# Side-chain changes in a minibinder against UDP-2,3-diacylglucosamine hydrolase

The target is UDP-2,3-diacylglucosamine hydrolase from Betaproteobacteria, an enzyme of lipid A biosynthesis.

Target sequence: MTPAVPRFEELAAPADWRAVDFISDLHLQAEEPATFEAWRRYMERTRADALFILGDLFEVWVGDDCLDDAGGFEARCCEVLRATARRMPVHYLHGNRDFLAGERFLAHCGLRGLHEPTVLAFGPGARQRFVLSHGDLLCLDDVAYQRFRAEARGAAWQARFLAQPLAVRREQARAIRLQSEAKRQQQQAGPGTGGPGATGLDGTTDYDRLDLDTDATRAWLAAARAGTLIHGHTHRPAEHALGPIDGAEPSAPGRRVVLSDWDAAASPPRAEVLRLALRESSAPALERRPAALS

The binder is a helical minibinder of 78 residues.

Starting sequence: MKKTQKEREEEVKKELLKMFHEISKYAYTDKEKAKEIYEEAKKLVLEAGFENPEEPLNTVEDFYEGLFILLLYFIKFK

Computed backbone of the complex, before any changes:
Amino acid sequence: MTPAVPRFEELAAPADWRAVDFISDLHLQAEEPATFEAWRRYMERTRADALFILGDLFEVWVGDDCLDDAGGFEARCCEVLRATARRMPVHYLHGNRDFLAGERFLAHCGLRGLHEPTVLAFGPGARQRFVLSHGDLLCLDDVAYQRFRAEARGAAWQARFLAQPLAVRREQARAIRLQSEAKRQQQQAGPGTGGPGATGLDGTTDYDRLDLDTDATRAWLAAARAGTLIHGHTHRPAEHALGPIDGAEPSAPGRRVVLSDWDAAASPPRAEVLRLALRESSAPALERRPAALS
Amino acid sequence: MKKTQKEREEEVKKELLKMFHEISKYAYTDKEKAKEIYEEAKKLVLEAGFENPEEPLNTVEDFYEGLFILLLYFIKFK
């Protein structure tokens, strides 16, 4: 059974936009100051006309009342966001880590909430169409993930979670960070050393790096009349050819463009921006740029 | 001088946070230990004499259930 294509909203880029930036999967946390600093510098320096944050800006967001602590890490991040938002529109949609960042967060930082998915219509005559999403909605082979996503994104679960005291929710966030570190250590031990994959909490094999469903991606693009999906989530920056898309405007081979994750402490450091920019003689172009050059 | 009911309840809530910290420490690596601490946290609430024990019991239960839903949601992602 083919999943229904979701409702899209459209964002027609103003005629004076010449370049826009996309970032995602920064996983900001106080424990990774190099990534925070790389991001802060990029945010202060970028000369894009607009910025699109496609989810997982934060490693974990446990509720907007974290902003009651004006000296906390989240408030420091919001100072950076607010300063940039005064200079240009900053659009934000949720990832799987920061889906609890709500209306207080958006208003406090001056961010524009972006419907997921959105079609960005860019360039002369707004003719180039790009679908924007975090990407996890399209990881359809991971049935357990989609079930837990539906529950965690549900109003009932979120009301129960947010009713907990902030200190309690921060302990839950700590557990998630510890799990991520433990999984990373398992993966660094190497899957090819003769053993099966790691066993998950439910006793099944953990499958990291499950990718987006190609047929569903093509169906989204066709419904959106778009040639390109831009997304994050998988932490595997790449461009994937999807073949022709019925009804795409303009007519072009479909493609799926994956944003990089950020880890400025890695060797080599990762901090990359995707820029969509006008060109003098042809269609707008996508370019991956180190954050330090923005 | 005896502590007030409110002071006693606040002390238990601080102890519960310490227990939540310990549950979080073991949740991924030793699920049985995490469950033992969770059951001890419920027992602490029931024995503490809260005026409304339903509220702190719900907090303990919501913490534990919410933690494992979040962990399962995150289990497939680095």

The site consists mostly of helices. One stretch of the target, from A167 to Q186, mixes aliphatic side chains with polar and charged ones. Another presents the aromatic residues Y145, F148, W157 and F161, and nearby loops supply N96, R97, F99 and H233. The binder meets this surface with helix 1, helix 3 and its C-terminal tail.

All structures and changes in binding described here are computed predictions, with no laboratory measurement behind them. Each round applies changes to the reference, the best design up to that point, which is initially the starting design.

## Helices 1 and 3 along the target's helical face

Round 1 combines Y28->L, F63->L, L70->K and Y73->L, and predicted affinity is far lower. In the reference, binder Y28 rests against target Q179, A182, K183 and L201, and binder F63 against target V168, E171 and Q172. Binder L70 sits among target F99, W157, F161 and I176, while binder Y73 reaches a patch that includes target Y145 and F148.

The variant has no reliable modelled placement, so its contacts are unknown. A charge in the nonpolar surroundings of position 70 is a plausible cause, as is the loss of three aromatic rings.

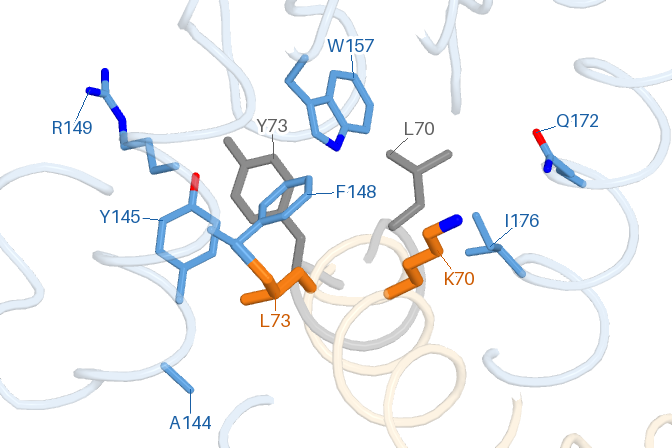
Y73->L and L70->K near target Y145, F148, W157 and I176, with old side chains in gray, new ones in orange and target residues in blue. The close-ups each come from a single predicted structure, whose polar contacts are dashed; only those that persist from model to model count as bonds in the text.

Round 2 introduces L17->W, Y28->Q, D62->Q and L67->D, which together are predicted to impair binding severely. Binder L17 ordinarily lies against target A167 and V168, and binder L67 against target Q172 and A175. Binder D62 forms a salt bridge with target R160, which neutral glutamine cannot preserve. Aspartate at 67 may also be costly to bury, but the new arrangement is too uncertain to show which change matters.

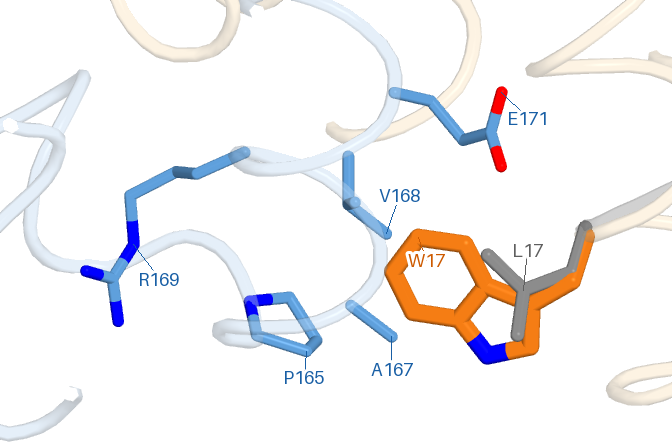
L17->W, with the variant laid onto the reference pose, beside target P165, A167, V168 and E171.

With Y28->N and L71->W, the design of round 3 ranks lower. Binder L71 touches target I176 and Q179 in the reference, and binder Y28 also meets that glutamine. Asparagine may be too short to replace the tyrosine, and tryptophan may crowd the target helix. Both ideas rest on the old contacts, because the variant cannot be positioned with confidence.

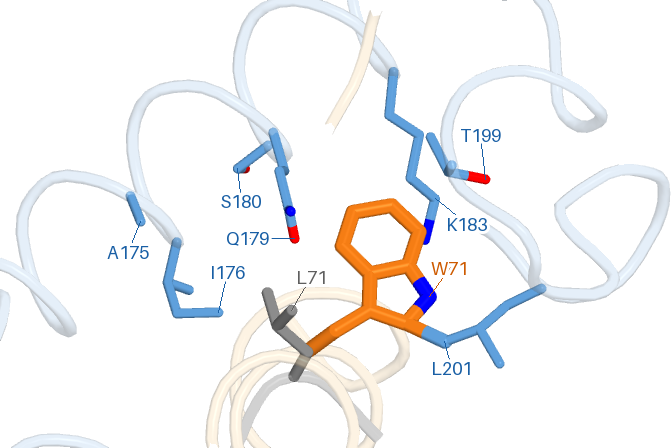
L71->W beside target A175, I176, Q179, S180 and K183.

In round 4, the set F63->E, L70->Q, I75->F and F77->M is predicted to be very harmful. In the reference, binder I75 has a backbone hydrogen bond with target K183, and binder F77 leans on target H233. No dependable contacts emerge for the replacements. Glutamate at 63 would put a negative charge near target E171, and glutamine at 70 would bring an amide into a hydrophobic pocket, so either could contribute to the loss.

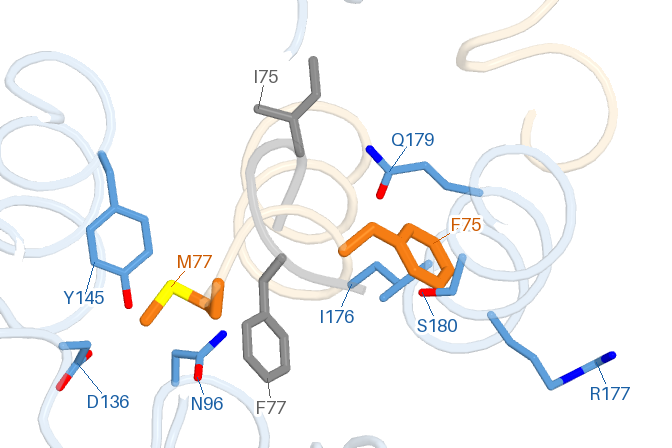
I75->F and F77->M, with the variant superimposed on the reference pose, near target N96, Y145, I176 and Q179.

Round 5 pairs L17->V with S24->W and ranks far lower. Binder S24 lies against target A175 and hydrogen-bonds to the backbone of target E171. Such a close approach suggests little room for an indole ring, while valine at 17 may fall short of target A167 and V168. The variant's binding mode is unresolved.

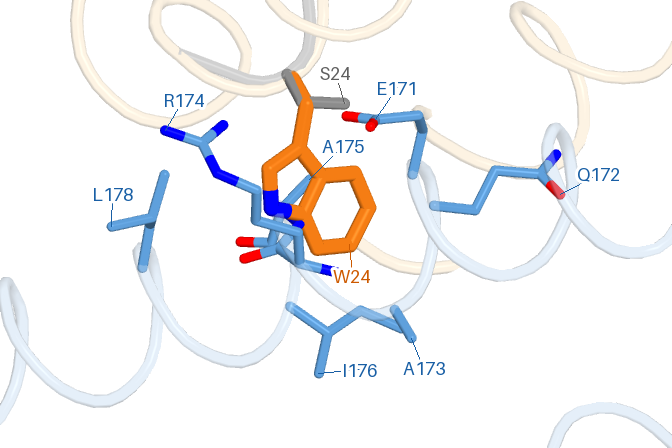
S24->W, with the variant overlaid on the reference pose, facing target E171, R174, A175 and L178.

## The aromatic patch and the binder's tail

The changes of round 6, E65->Q and I69->V, are predicted to be harmless but bring no gain, so the reference stands. Binder E65 has a salt bridge with target R160, whereas Q65 finds no steady partner. Binder I69 contacts target E151 and W157, and the smaller V69 only grazes W157. The bridge and the extra methyl group of isoleucine therefore appear dispensable.

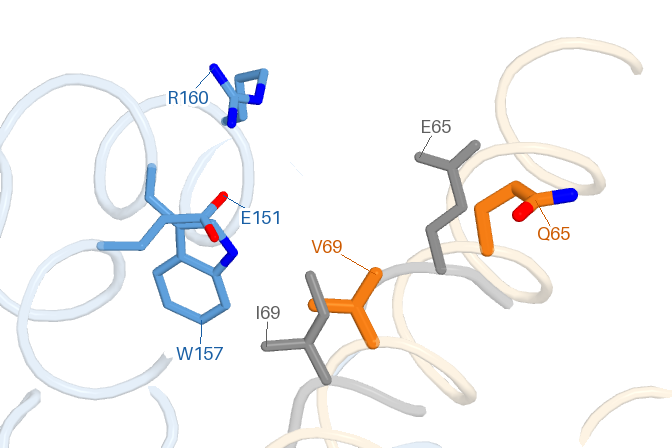
I69->V and E65->Q with target E151, W157 and R160.

Round 7 applies L17->E, L67->A, Y73->S and K76->R, and predicted affinity is much lower. Serine is unlikely to span the surface that binder Y73 covers, namely target N96, F99, Y145, F148, R149 and A152. Both leucine changes also remove nonpolar surface. Arginine at 76 keeps the positive charge next to target D142 and seems the mildest change, although no trustworthy pose is available to check this.

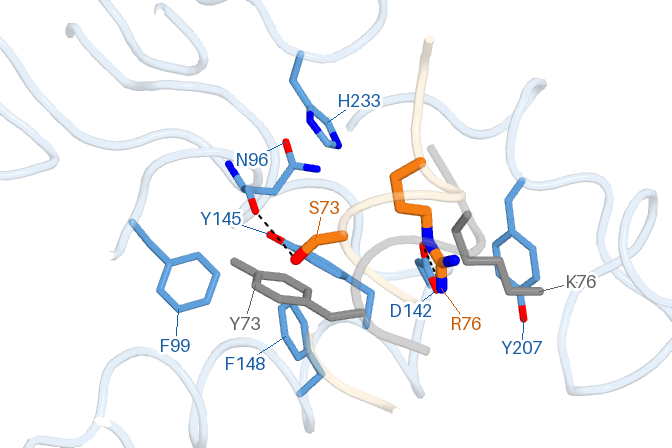
K76->R and Y73->S among target N96, F99, D142, Y145, F148 and Y207.

In round 8, H21->F with K78->R is predicted to impair binding. Binder H21 both rests on and hydrogen-bonds to target E171 and R174, whereas binder K78 only brushes target R97, R209 and H235. Phenylalanine keeps a ring but lacks the polar atoms of histidine. That makes position 21 the likelier source of the loss, though the changes are not separated and the variant's placement is uncertain.

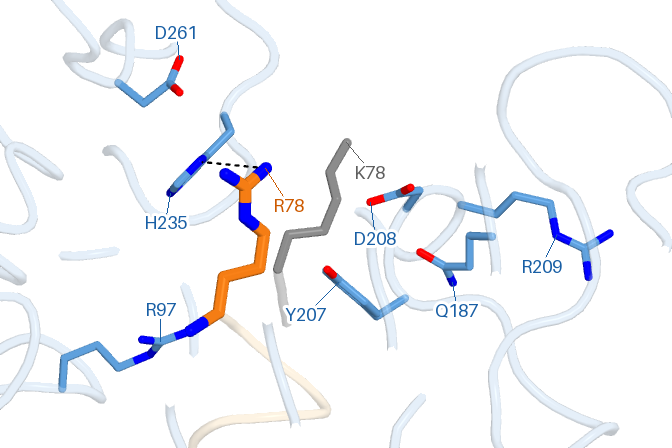
K78->R near target R97, Y207, R209 and H235.

Round 9, comprising L70->F and K76->L, ranks lower than the reference. Phenylalanine keeps position 70 hydrophobic but may fit less well among target F99, W157, F161 and I176. Leucine at 76 removes a positive charge beside target D142. Without a well-defined complex, either explanation remains possible.

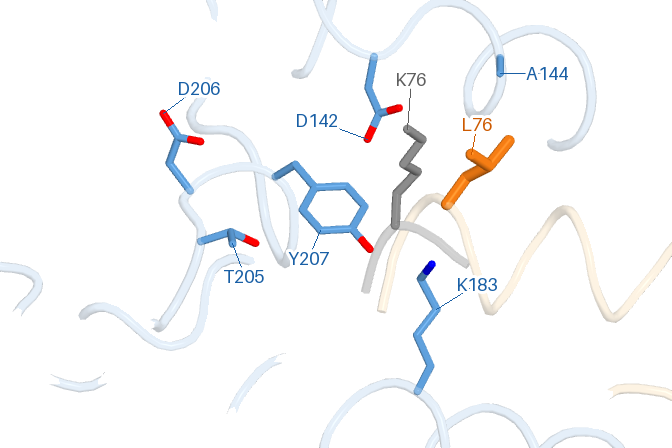
K76->L near target D142, A144, D206 and Y207.

For L70->V and F74->L in round 10, predicted affinity is lower. Binder L70 and F74 both touch target I176 in the reference, and F74 also lies against target R97. The new contacts cannot be assigned, but shrinking both side chains may leave this region underfilled. Together with round 9, this hints that shape matters at position 70 as well as hydrophobicity.

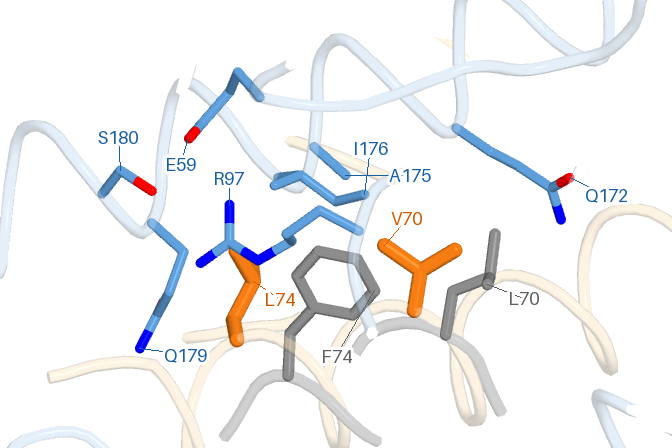
F74->L and L70->V with target R97, Q172, I176 and Q179.

## Helix 3 between target F148 and Q179

Round 11 makes the changes I69->F and L71->R, which are predicted to improve binding, and the variant becomes the reference. Binder F69 retains the contacts with target E151 and W157 and extends to F148 and A152. Binder R71 merely skims target Q179, giving up the packing of leucine against I176 and Q179. Nearby, binder L70 gains contact with target Q172. Fuller coverage of the aromatic patch is the likelier benefit, although neither change is tested alone.

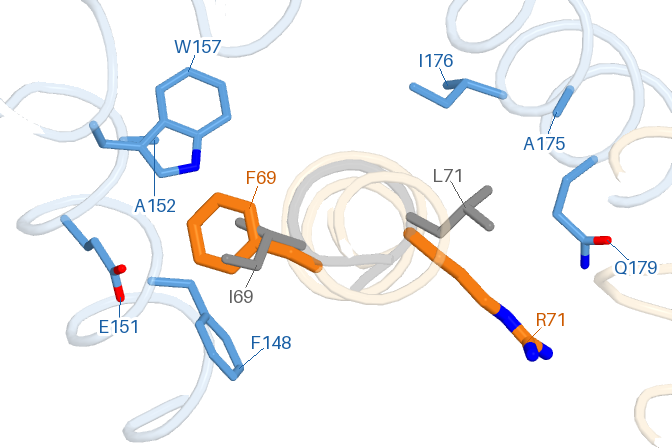
I69->F and L71->R with target F148, E151, A152, W157, I176 and Q179.

Round 12 adds S24->A and Y73->M; the design ranks far higher, and both changes enter the reference. Binder A24 stays against target A175 without the serine's hydrogen bond. Before the change, binder Y73 contacts target N96, F99, Y145, R149 and A152 and hydrogen-bonds to R153. M73 instead meets target R97, F148 and I176 and has a backbone hydrogen bond with N96.

The binder also shifts. Its F74 gains target Q179, its I75 moves from target Q179 to H233, and its T59 leaves target V168. Binder K76 now lies against target D142 without a salt bridge. Alanine favors helices and may suit the close approach to target A175, while flexible methionine may accommodate the shift, but the gain cannot be divided between them.

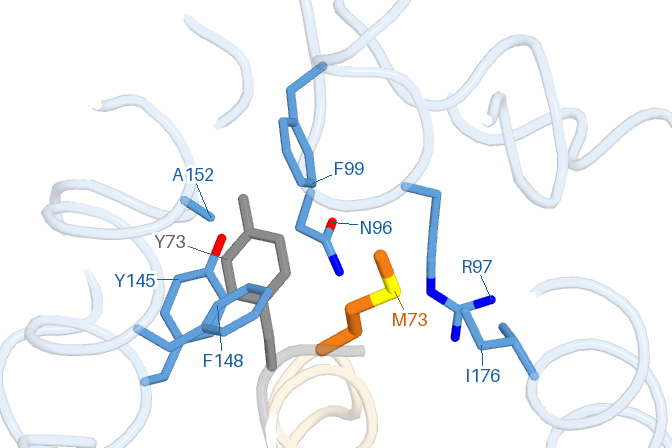
Y73->M among target N96, R97, F99, Y145, F148 and I176.

In round 13, A48->S, T59->I, R71->L and M73->Y are jointly predicted to be helpful, and all are carried forward. The restored binder L71 packs against target I176 and Q179 and has a backbone hydrogen bond with Q179, where R71 has no steady contact. Binder Y73 trades the methionine's contacts for target F99, Y145, F148, R149 and A152.

The pose moves again. Binder D62 regains its salt bridge with target R160, binder Y28 exchanges target A175 for A182, and binder L70 and F74 lose target Q172 and Q179, respectively. Binder positions 48 and 59 have no steady partner before or after, so contacts explain no effect of theirs. Because the design ranks higher with both reversions, R71 and M73 seem unnecessary for keeping the earlier gains, which points indirectly to F69 and A24.

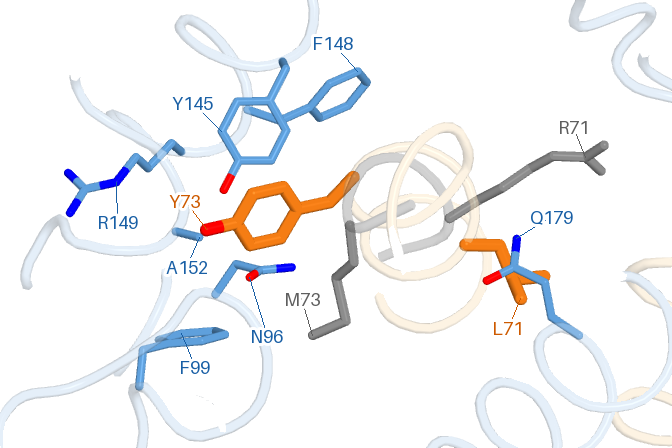
M73->Y and R71->L with target F99, Y145, F148, R149, A152 and Q179.

## Target arginines R160 and R174

Round 14 reverses two charges with K25->E and E65->R. Predicted affinity is about the same, and the reference is retained. Binder K25 has only glancing contact with target R174 and L178, whereas E25 forms a salt bridge with R174. Binder R65 replaces the bridge to target R160 with a nearby like charge. The effects may cancel, or both may be small, as round 6 suggests for the bridge at position 65.

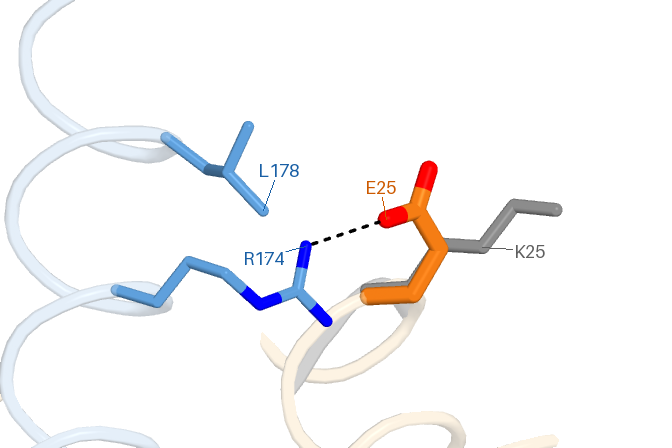
K25->E beside target R174 and L178.

## The interface as a whole

The best design is that of round 13, which ranks far higher than the start. It differs from the start by S24->A, A48->S, T59->I and I69->F, and its interface is predicted with confidence.

Final sequence: MKKTQKEREEEVKKELLKMFHEIAKYAYTDKEKAKEIYEEAKKLVLESGFENPEEPLNIVEDFYEGLFFLLLYFIKFK

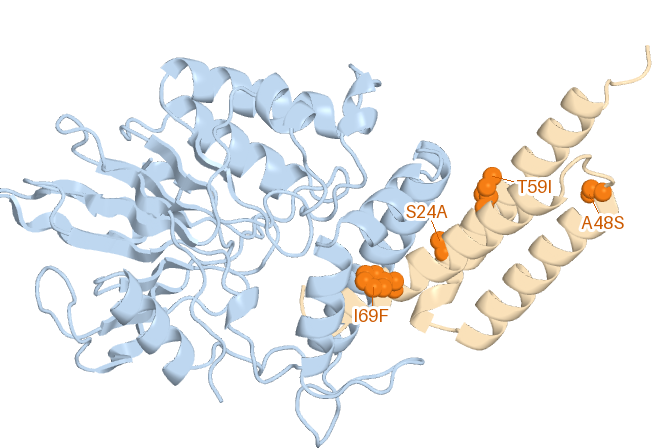
The whole final complex, with the target in pale blue, the binder in pale orange and side chains that differ from the start as orange spheres.

The predictions favor a broad hydrophobic face on binder helix 3. Aromatic rings at 69 and 73 cover the patch around target F148, although methionine is also accommodated at 73. Binder L70 fits against target W157, F161 and I176, and binder F63, L67, L71 and F74 follow the target helix from V168 to Q179. On helix 1, they favor leucine at 17, a hydrogen-bonding histidine at 21, a small residue at 24 and tyrosine at 28. The charges at binder positions 25 and 65 appear less decisive.

Since every round combines changes, these preferences are inferences. With that limit, the predictions favor avoiding bulk at binder position 24, polar or charged side chains at 63, 67 and 70, and shorter side chains at 28, 73 and 74.